# Mutating a minibinder against a Flavobacterium DinB family protein

The target is a DinB family protein from Flavobacterium: MIHFYAYQIEEIIKETKKSHLININWDYSFKSSADKWSKSEVMGHLIDSAINNLRRFTESQFSEKPYLVTAYNQDELVRVNKYQKKKFEDLLKLWCQLNKQIAFILKDVSEEQLKTKINLYDLSICDLEFLIEDYITHMRHHLKQIFEE

The starting minibinder: SDYDPGKVERLRAAGLDHLADQWEWLLDKLPHLSPEIAEELLQSARAVVERKLRSQRADPRYDPRSPRYQAIRAAYAAVIRQAELHIADARRRA

Computed backbone of the complex, before any changes:
Amino acid sequence: MIHFYAYQIEEIIKETKKSHLININWDYSFKSSADKWSKSEVMGHLIDSAINNLRRFTESQFSEKPYLVTAYNQDELVRVNKYQKKKFEDLLKLWCQLNKQIAFILKDVSEEQLKTKINLYDLSICDLEFLIEDYITHMRHHLKQIFEE
Amino acid sequence: SDYDPGKVERLRAAGLDHLADQWEWLLDKLPHLSPEIAEELLQSARAVVERKLRSQRADPRYDPRSPRYQAIRAAYAAVIRQAELHIADARRRA
Repeated sequence: MIHFYAYQIEEIIKETKKSHLININWDYSFKSSADKWSKSEVMGHLIDSAINNLRRFTESQFSEKPYLVTAYNQDELVRVNKYQKKKFEDLLKLWCQLNKQIAFILKDVSEEQLKTKINLYDLSICDLEFLIEDYITHMRHHLKQIFEE
Repeated sequence: SDYDPGKVERLRAAGLDHLADQWEWLLDKLPHLSPEIAEELLQSARAVVERKLRSQRADPRYDPRSPRYQAIRAAYAAVIRQAELHIADARRRA
């Protein structure tokens, strides 16, 4: 049985690895200005998104409801993790492994668990399924930023 | 071309942006899959739509005859029908 969200993530992983191979000679550390992320820093931001959302997707299954989602400081995390100083290949490997685990977990998420109420950081209420959909949309957006912009 | 973006745009017009993004990807993907895999993937995507329809029916404000809810259901049916046509065409070519 194909699980719709897990299948999408698995295909995104495959497509991203191919895009990197096609563009193996790009300078992923290039910064057009000090105020803009390099492609490596954008991948680092996707790593941070994967870490935080793996936590959300697992903890919401057993935590008090509505599950509270807190924002994280994306610019500070990218800076402190020093993604600008890491090889893009190493960032890609980490991002792939985190998303493989997310896809693995999502294969077994029940319809009841998908209805889990989530309290977002702007105080609005959604459910776990929306959070998963938003995670995938955000990931596709930034991958376009890396490989198509 | 086989892709009709107007049907996905019905989902966006109904405020279903994430679902529109998912179906845009799905409709682009289906013609490149074997019919057996494409049908299995479509079944999983339909389960998402069914969950959203069940959630909508559980809303105390839900009125199945309202123009808004009719437009949402029509948007779902349109994207499902287009996906079914892609699979049927793939089976004819196989």

All structures and binding effects described here are computed predictions, not experimental measurements.

## W25S+V48I+K52Y

Binder Trp25, on helix 2, lies against target Tyr7, Gln8, Glu11 and Arg140. On helix 3, Val48 meets target Phe4 and Tyr5, and Lys52 pairs with target Glu133. The design is predicted to bind far worse than the start, with no reliable placement. Losing the broad indole and a salt bridge could explain this.

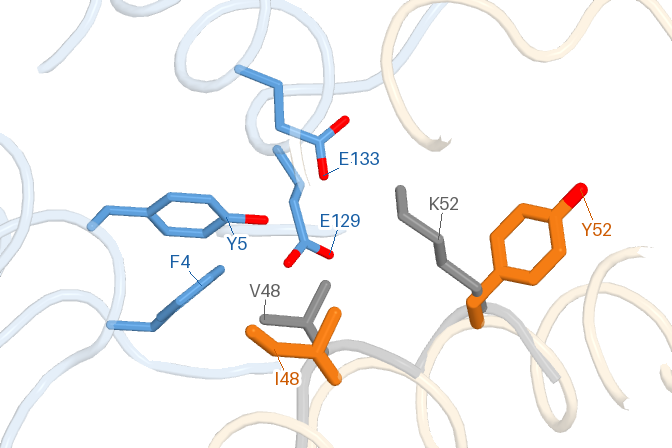
V48I and K52Y overlaid on the starting pose, with old side chains gray, new ones orange, and target Phe4, Tyr5, Glu129 and Glu133 blue. Throughout, dashed lines are the polar contacts of just the one model drawn; the text goes by what most predictions agree on, which may be fewer bonds.

## K7L+H18N+V48P

Binder Lys7, on helix 1, has no lasting target contact. His18, on helix 2, touches target Phe130, Glu133, Asp134 and Thr137, while Val48 touches target Phe4 and Tyr5. Predicted to bind better, this design becomes the current lead. Asn18 keeps only the Glu133 contact and a hydrogen bond to Thr137, Pro48 keeps Tyr5, and Leu7 stays clear. Binder Trp25 gains a hydrogen bond to target Glu15, while Arg51 leaves target Leu114. These contacts do not readily explain the gain.

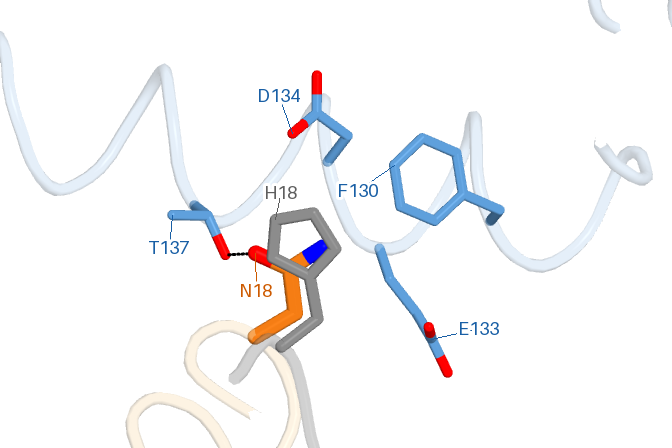
H18N beside target Phe130, Glu133, Asp134 and Thr137.

## A77E+V79A+A83I

Ala77, Val79 and Ala83 sit on binder helix 4 without steady target contacts. The design is predicted to bind better and takes over as the current lead. The new residues also stay off the target, and binder Ser44 loses hydrogen bonds to the backbone of target Ile2 and Phe4, so the benefit may lie within the binder's own fold.

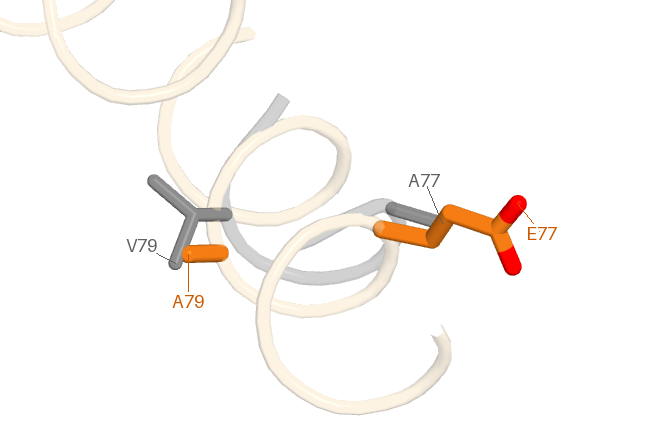
A77E and V79A, with no target residue near enough to draw.

## L33I+R51L+K52E

Binder Leu33, in a loop, grazes target Tyr7. Arg51 forms salt bridges with target Glu111 and Glu129, and Lys52 with target Glu133. This combination is predicted to bind far worse than the current lead. No dependable complex emerges, probably because an acidic patch loses its positive partners and faces another carboxylate.

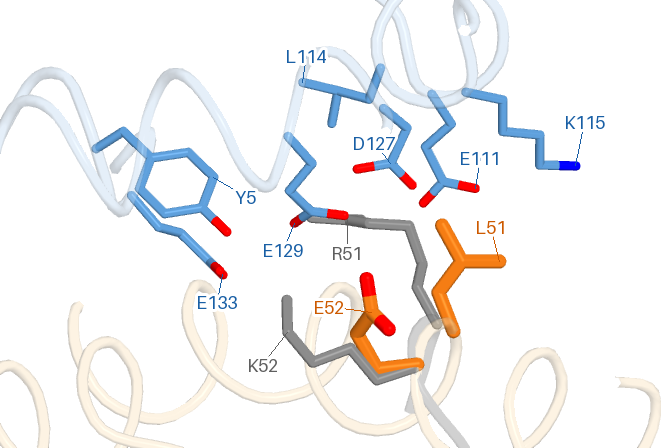
R51L and K52E overlaid on the lead's pose, near target Glu111, Glu129 and Glu133.

## K29Y+S44Q+P48Y

Lys29, on binder helix 2, pairs with target Glu11 and Glu15. Ser44 rests against target Ile2 and Phe4, and Pro48 against target Tyr5. Binding is predicted to be far worse, and the pose is uncertain. Lost charge pairing and crowding along helix 3 are both plausible causes.

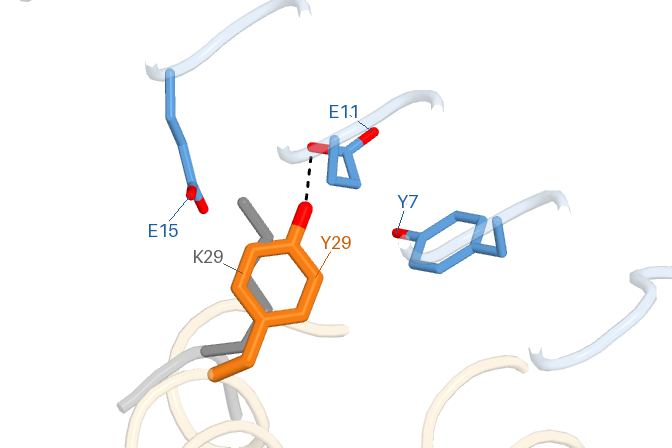
K29Y with target Tyr7, Glu11 and Glu15.

## K29R+L33S+E40D

Binder Lys29 bridges target Glu11 and Glu15, and Leu33 brushes target Tyr7. Glu40, on helix 3, hydrogen-bonds to the backbone of target Met1 and Ile2. The design is predicted to bind worse. Arg29 retains only Glu11, Ser33 loses contact, and Asp40 merely touches Ile2. Binder Gln22 also loses its hydrogen bond to target Gln8. Aspartate, a methylene shorter than glutamate, probably cannot reach that backbone.

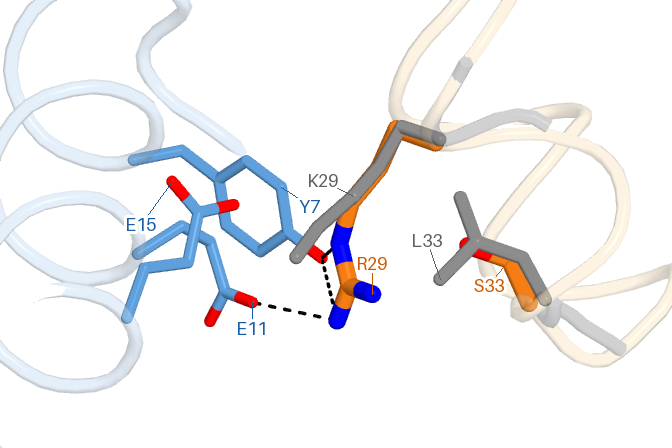
K29R and L33S near target Tyr7, Glu11 and Glu15.

## E40D+S44A+A45L

Binder Glu40 holds the target's N-terminal backbone, Ser44 meets target Ile2 and Phe4, and Ala45 meets that same Phe4. Here the prediction is for far worse binding. Asp40 again lacks the backbone bonds. Ala44 and Leu45 keep their partners, but binder Pro48 leaves target Tyr5, and Gln22 loses its bond to target Gln8. Leucine may wedge the surfaces apart.

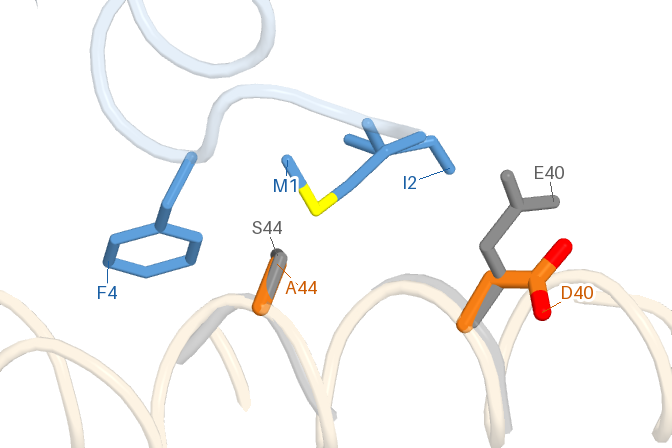
E40D and S44A against target Met1, Ile2 and Phe4.

## A45F+R51L+K52E

Binder Ala45 touches target Phe4, while Arg51 and Lys52 pair with target Glu111, Glu129 and Glu133. The design is predicted to bind far worse and cannot be placed reliably. R51L+K52E has now fared badly alongside different mutations, which suggests a charge mismatch, though the bulky Phe45 may contribute.

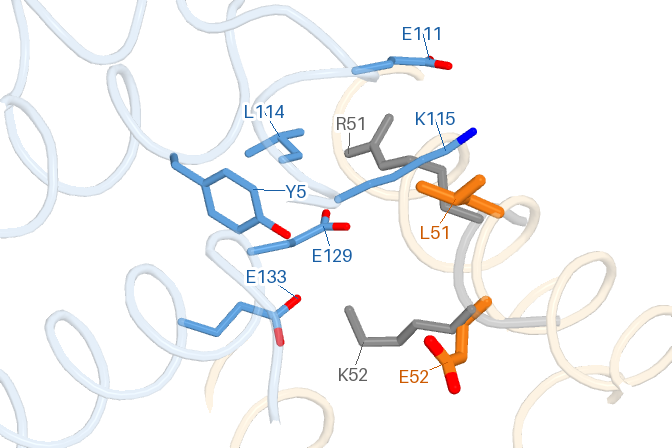
R51L and K52E superimposed on the lead's pose, facing target Glu111, Glu129 and Glu133.

## L33V+L41Q+K52A

Binder Leu33 skims target Tyr7, Leu41 nestles among target Ile2, Phe4 and Tyr7, and Lys52 pairs with target Glu133. Far worse binding is predicted, with no settled pose. Glutamine probably suits that hydrophobic cluster poorly, and alanine cannot form a salt bridge.

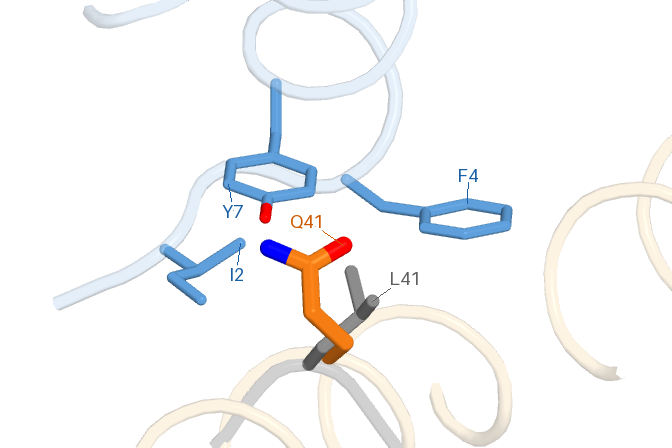
L41Q overlaid on the lead's pose, among target Ile2, Phe4 and Tyr7.

## K29R+I37W+S44L

Binder Lys29 pairs with target Glu11 and Glu15. On helix 3, Ile37 lightly touches target Ile2 and Tyr7, and Ser44 meets target Ile2 and Phe4. The design is predicted to bind far worse. Arg29 preserves the salt bridges and hydrogen-bonds to Tyr7, but Trp37 finds no steady partner and Leu44 keeps only Phe4. Binder Glu40 loses its backbone bonds, suggesting that added bulk displaces the target's N-terminus.

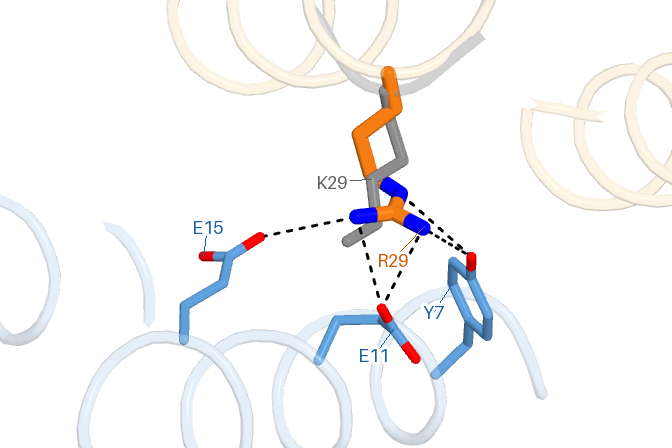
K29R beside target Tyr7, Glu11 and Glu15.

## Q22E+E40T+L41D

Gln22, on binder helix 2, touches target Phe4 and hydrogen-bonds to target Gln8. Glu40 holds the target's N-terminus, and Leu41 contacts target Ile2, Phe4 and Tyr7. Predicted binding is far worse, and no trustworthy pose results. Burying aspartate among hydrophobic groups is a likely cost, though it is not tested alone.

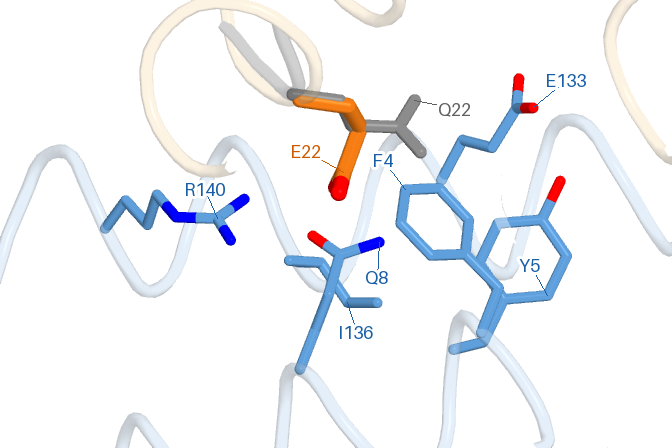
Q22E overlaid on the lead's pose, near target Phe4, Gln8 and Arg140.

## A14E+D21S+A74D

Binder Ala14 and Ala74, on helices 1 and 4, make no steady target contact, while Asp21 on helix 2 just reaches target Thr137. This design is predicted to bind better and becomes the current lead. Ser21 settles against Thr137, and Glu14 and Asp74 stay off the interface. Removing a carboxylate near an acidic surface may help, but the other mutations could matter too.

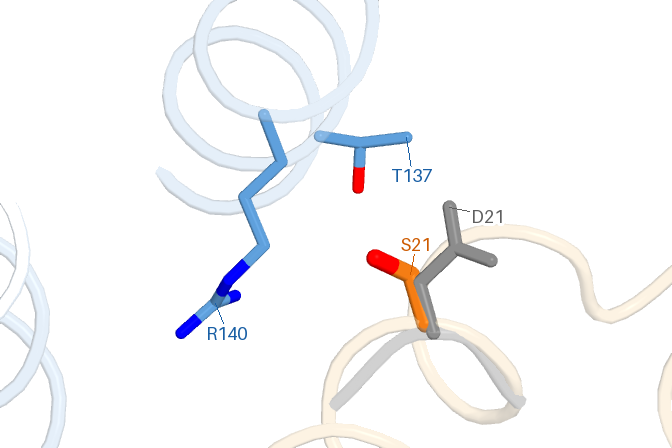
D21S with target Thr137 and Arg140.

## E40W+A45K+R51Q

Binder Glu40 bonds to target Met1 and Ile2, Ala45 touches target Phe4, and Arg51 bridges target Glu111 and Glu129. Against the new lead, the design is predicted to bind far worse, and its placement is unclear. It probably sacrifices polar anchors while pushing a long, charged side chain toward Phe4.

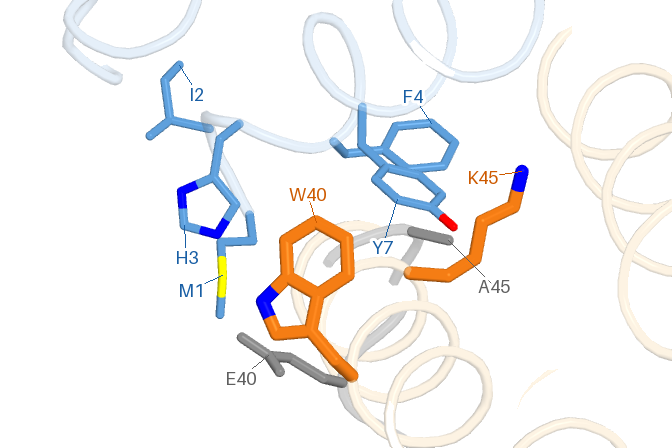
E40W and A45K near target Met1, Ile2, Phe4 and Tyr7.

## A45L+P48L+R54L

Along binder helix 3, Ala45 meets target Phe4, Pro48 meets target Tyr5, and Arg54 grazes target Glu111. The result is predicted to bind far worse. Leu48 reaches both aromatic rings, but Leu45 and Leu54 have no steady partners. Despite some new contacts elsewhere, binder Gln22 loses target Phe4 and Gln8, and Glu40 its bond to target Met1. The larger residues at 45 and 48 may shift the docking.

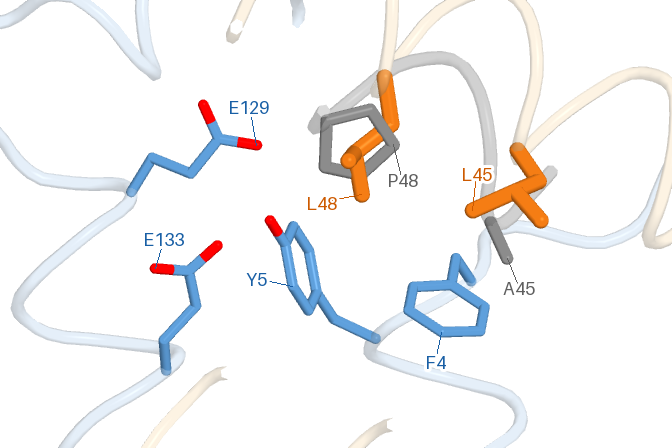
P48L and A45L with target Phe4, Tyr5, Glu129 and Glu133.

## W25D+I37F+S44Y

Binder Trp25 covers target Tyr7, Gln8, Glu11 and Arg140 and hydrogen-bonds to target Glu15. Ile37 brushes target Ile2 and Tyr7, and Ser44 touches target Ile2 and Phe4. Binding is predicted to be far worse, without a credible pose. Aspartate would replace the indole with negative charge beside glutamates, and the new rings may crowd the target's N-terminus.

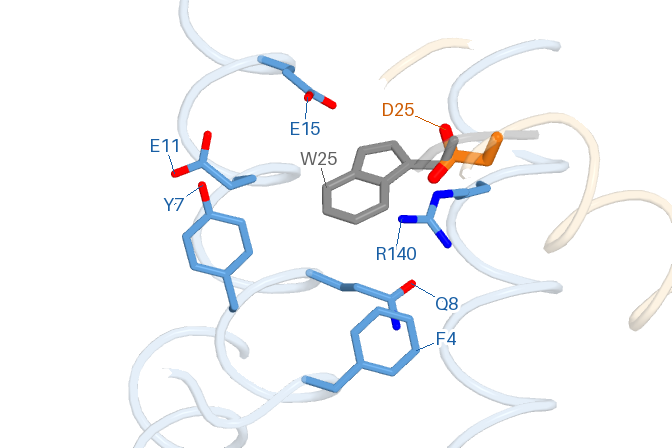
W25D overlaid on the lead's pose, by target Tyr7, Gln8, Glu11, Glu15 and Arg140.

## E24Y+L33M+E40Y

Glu24, on binder helix 2, pairs with target Lys144, Leu33 grazes target Tyr7, and Glu40 holds target Met1 and Ile2. The design is predicted to bind far worse. Met33 still grazes Tyr7, but neither new tyrosine engages the target, and binder Gln22, Lys29 and Leu41 lose some packing. The missing carboxylate interactions are the likely cause.

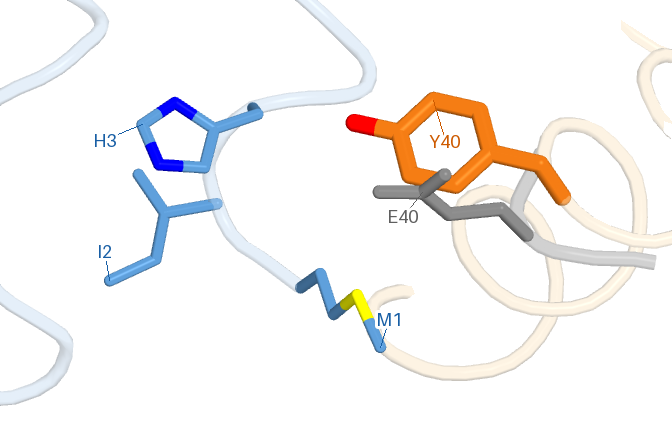
E40Y beside target Met1, Ile2 and His3.

## N18A+I37K+S44F

Binder Asn18 touches target Glu133 and hydrogen-bonds to target Thr137. Ile37 skims target Ile2 and Tyr7, and Ser44 meets target Ile2 and Phe4. This design is predicted to bind far worse. Ala18 loses the hydrogen bond, Lys37 has no steady partner, and Phe44 touches only Phe4. Binder Glu40 releases target Met1, again suggesting crowding at position 44, and binder Arg12 approaches the like charge of target Lys144.

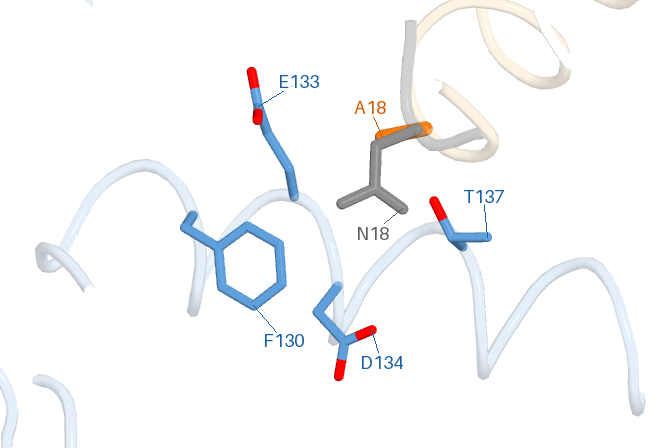
N18A with target Phe130, Glu133, Asp134 and Thr137.

## What the predictions favor

The best design carries K7L+H18N+V48P, A77E+V79A+A83I and A14E+D21S+A74D, and is predicted to bind far better than the start, with a confidently modelled interface.

Its sequence: SDYDPGLVERLRAEGLDNLASQWEWLLDKLPHLSPEIAEELLQSARAPVERKLRSQRADPRYDPRSPRYQAIRDAYEAAIRQIELHIADARRRA

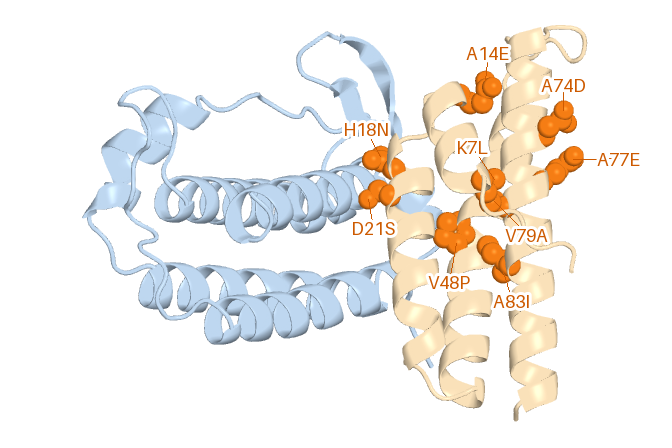
The final complex, with the target pale blue, the binder pale orange and mutated side chains as orange spheres.

Because mutations come in groups, preferences at single positions are inferences. On binder helix 3, the predictions favor Glu40 for the target's N-terminal backbone, hydrophobic Leu41, and compact residues at 44, 45 and 48 against target Ile2, Phe4 and Tyr5. Positive charges at 51 and 52 complement target Glu111, Glu129 and Glu133.

On helix 2, they favor the broad ring of Trp25, Lys29 for target Glu11 and Glu15, Glu24 for target Lys144, and neutral polar residues at 18, 21 and 22. They disfavor shortening Glu40, making position 41 polar, adding bulk at 37, 44, 45 or 48, and stripping away salt bridges. Every predicted gain keeps Trp25, Leu41 and the charged anchors in place.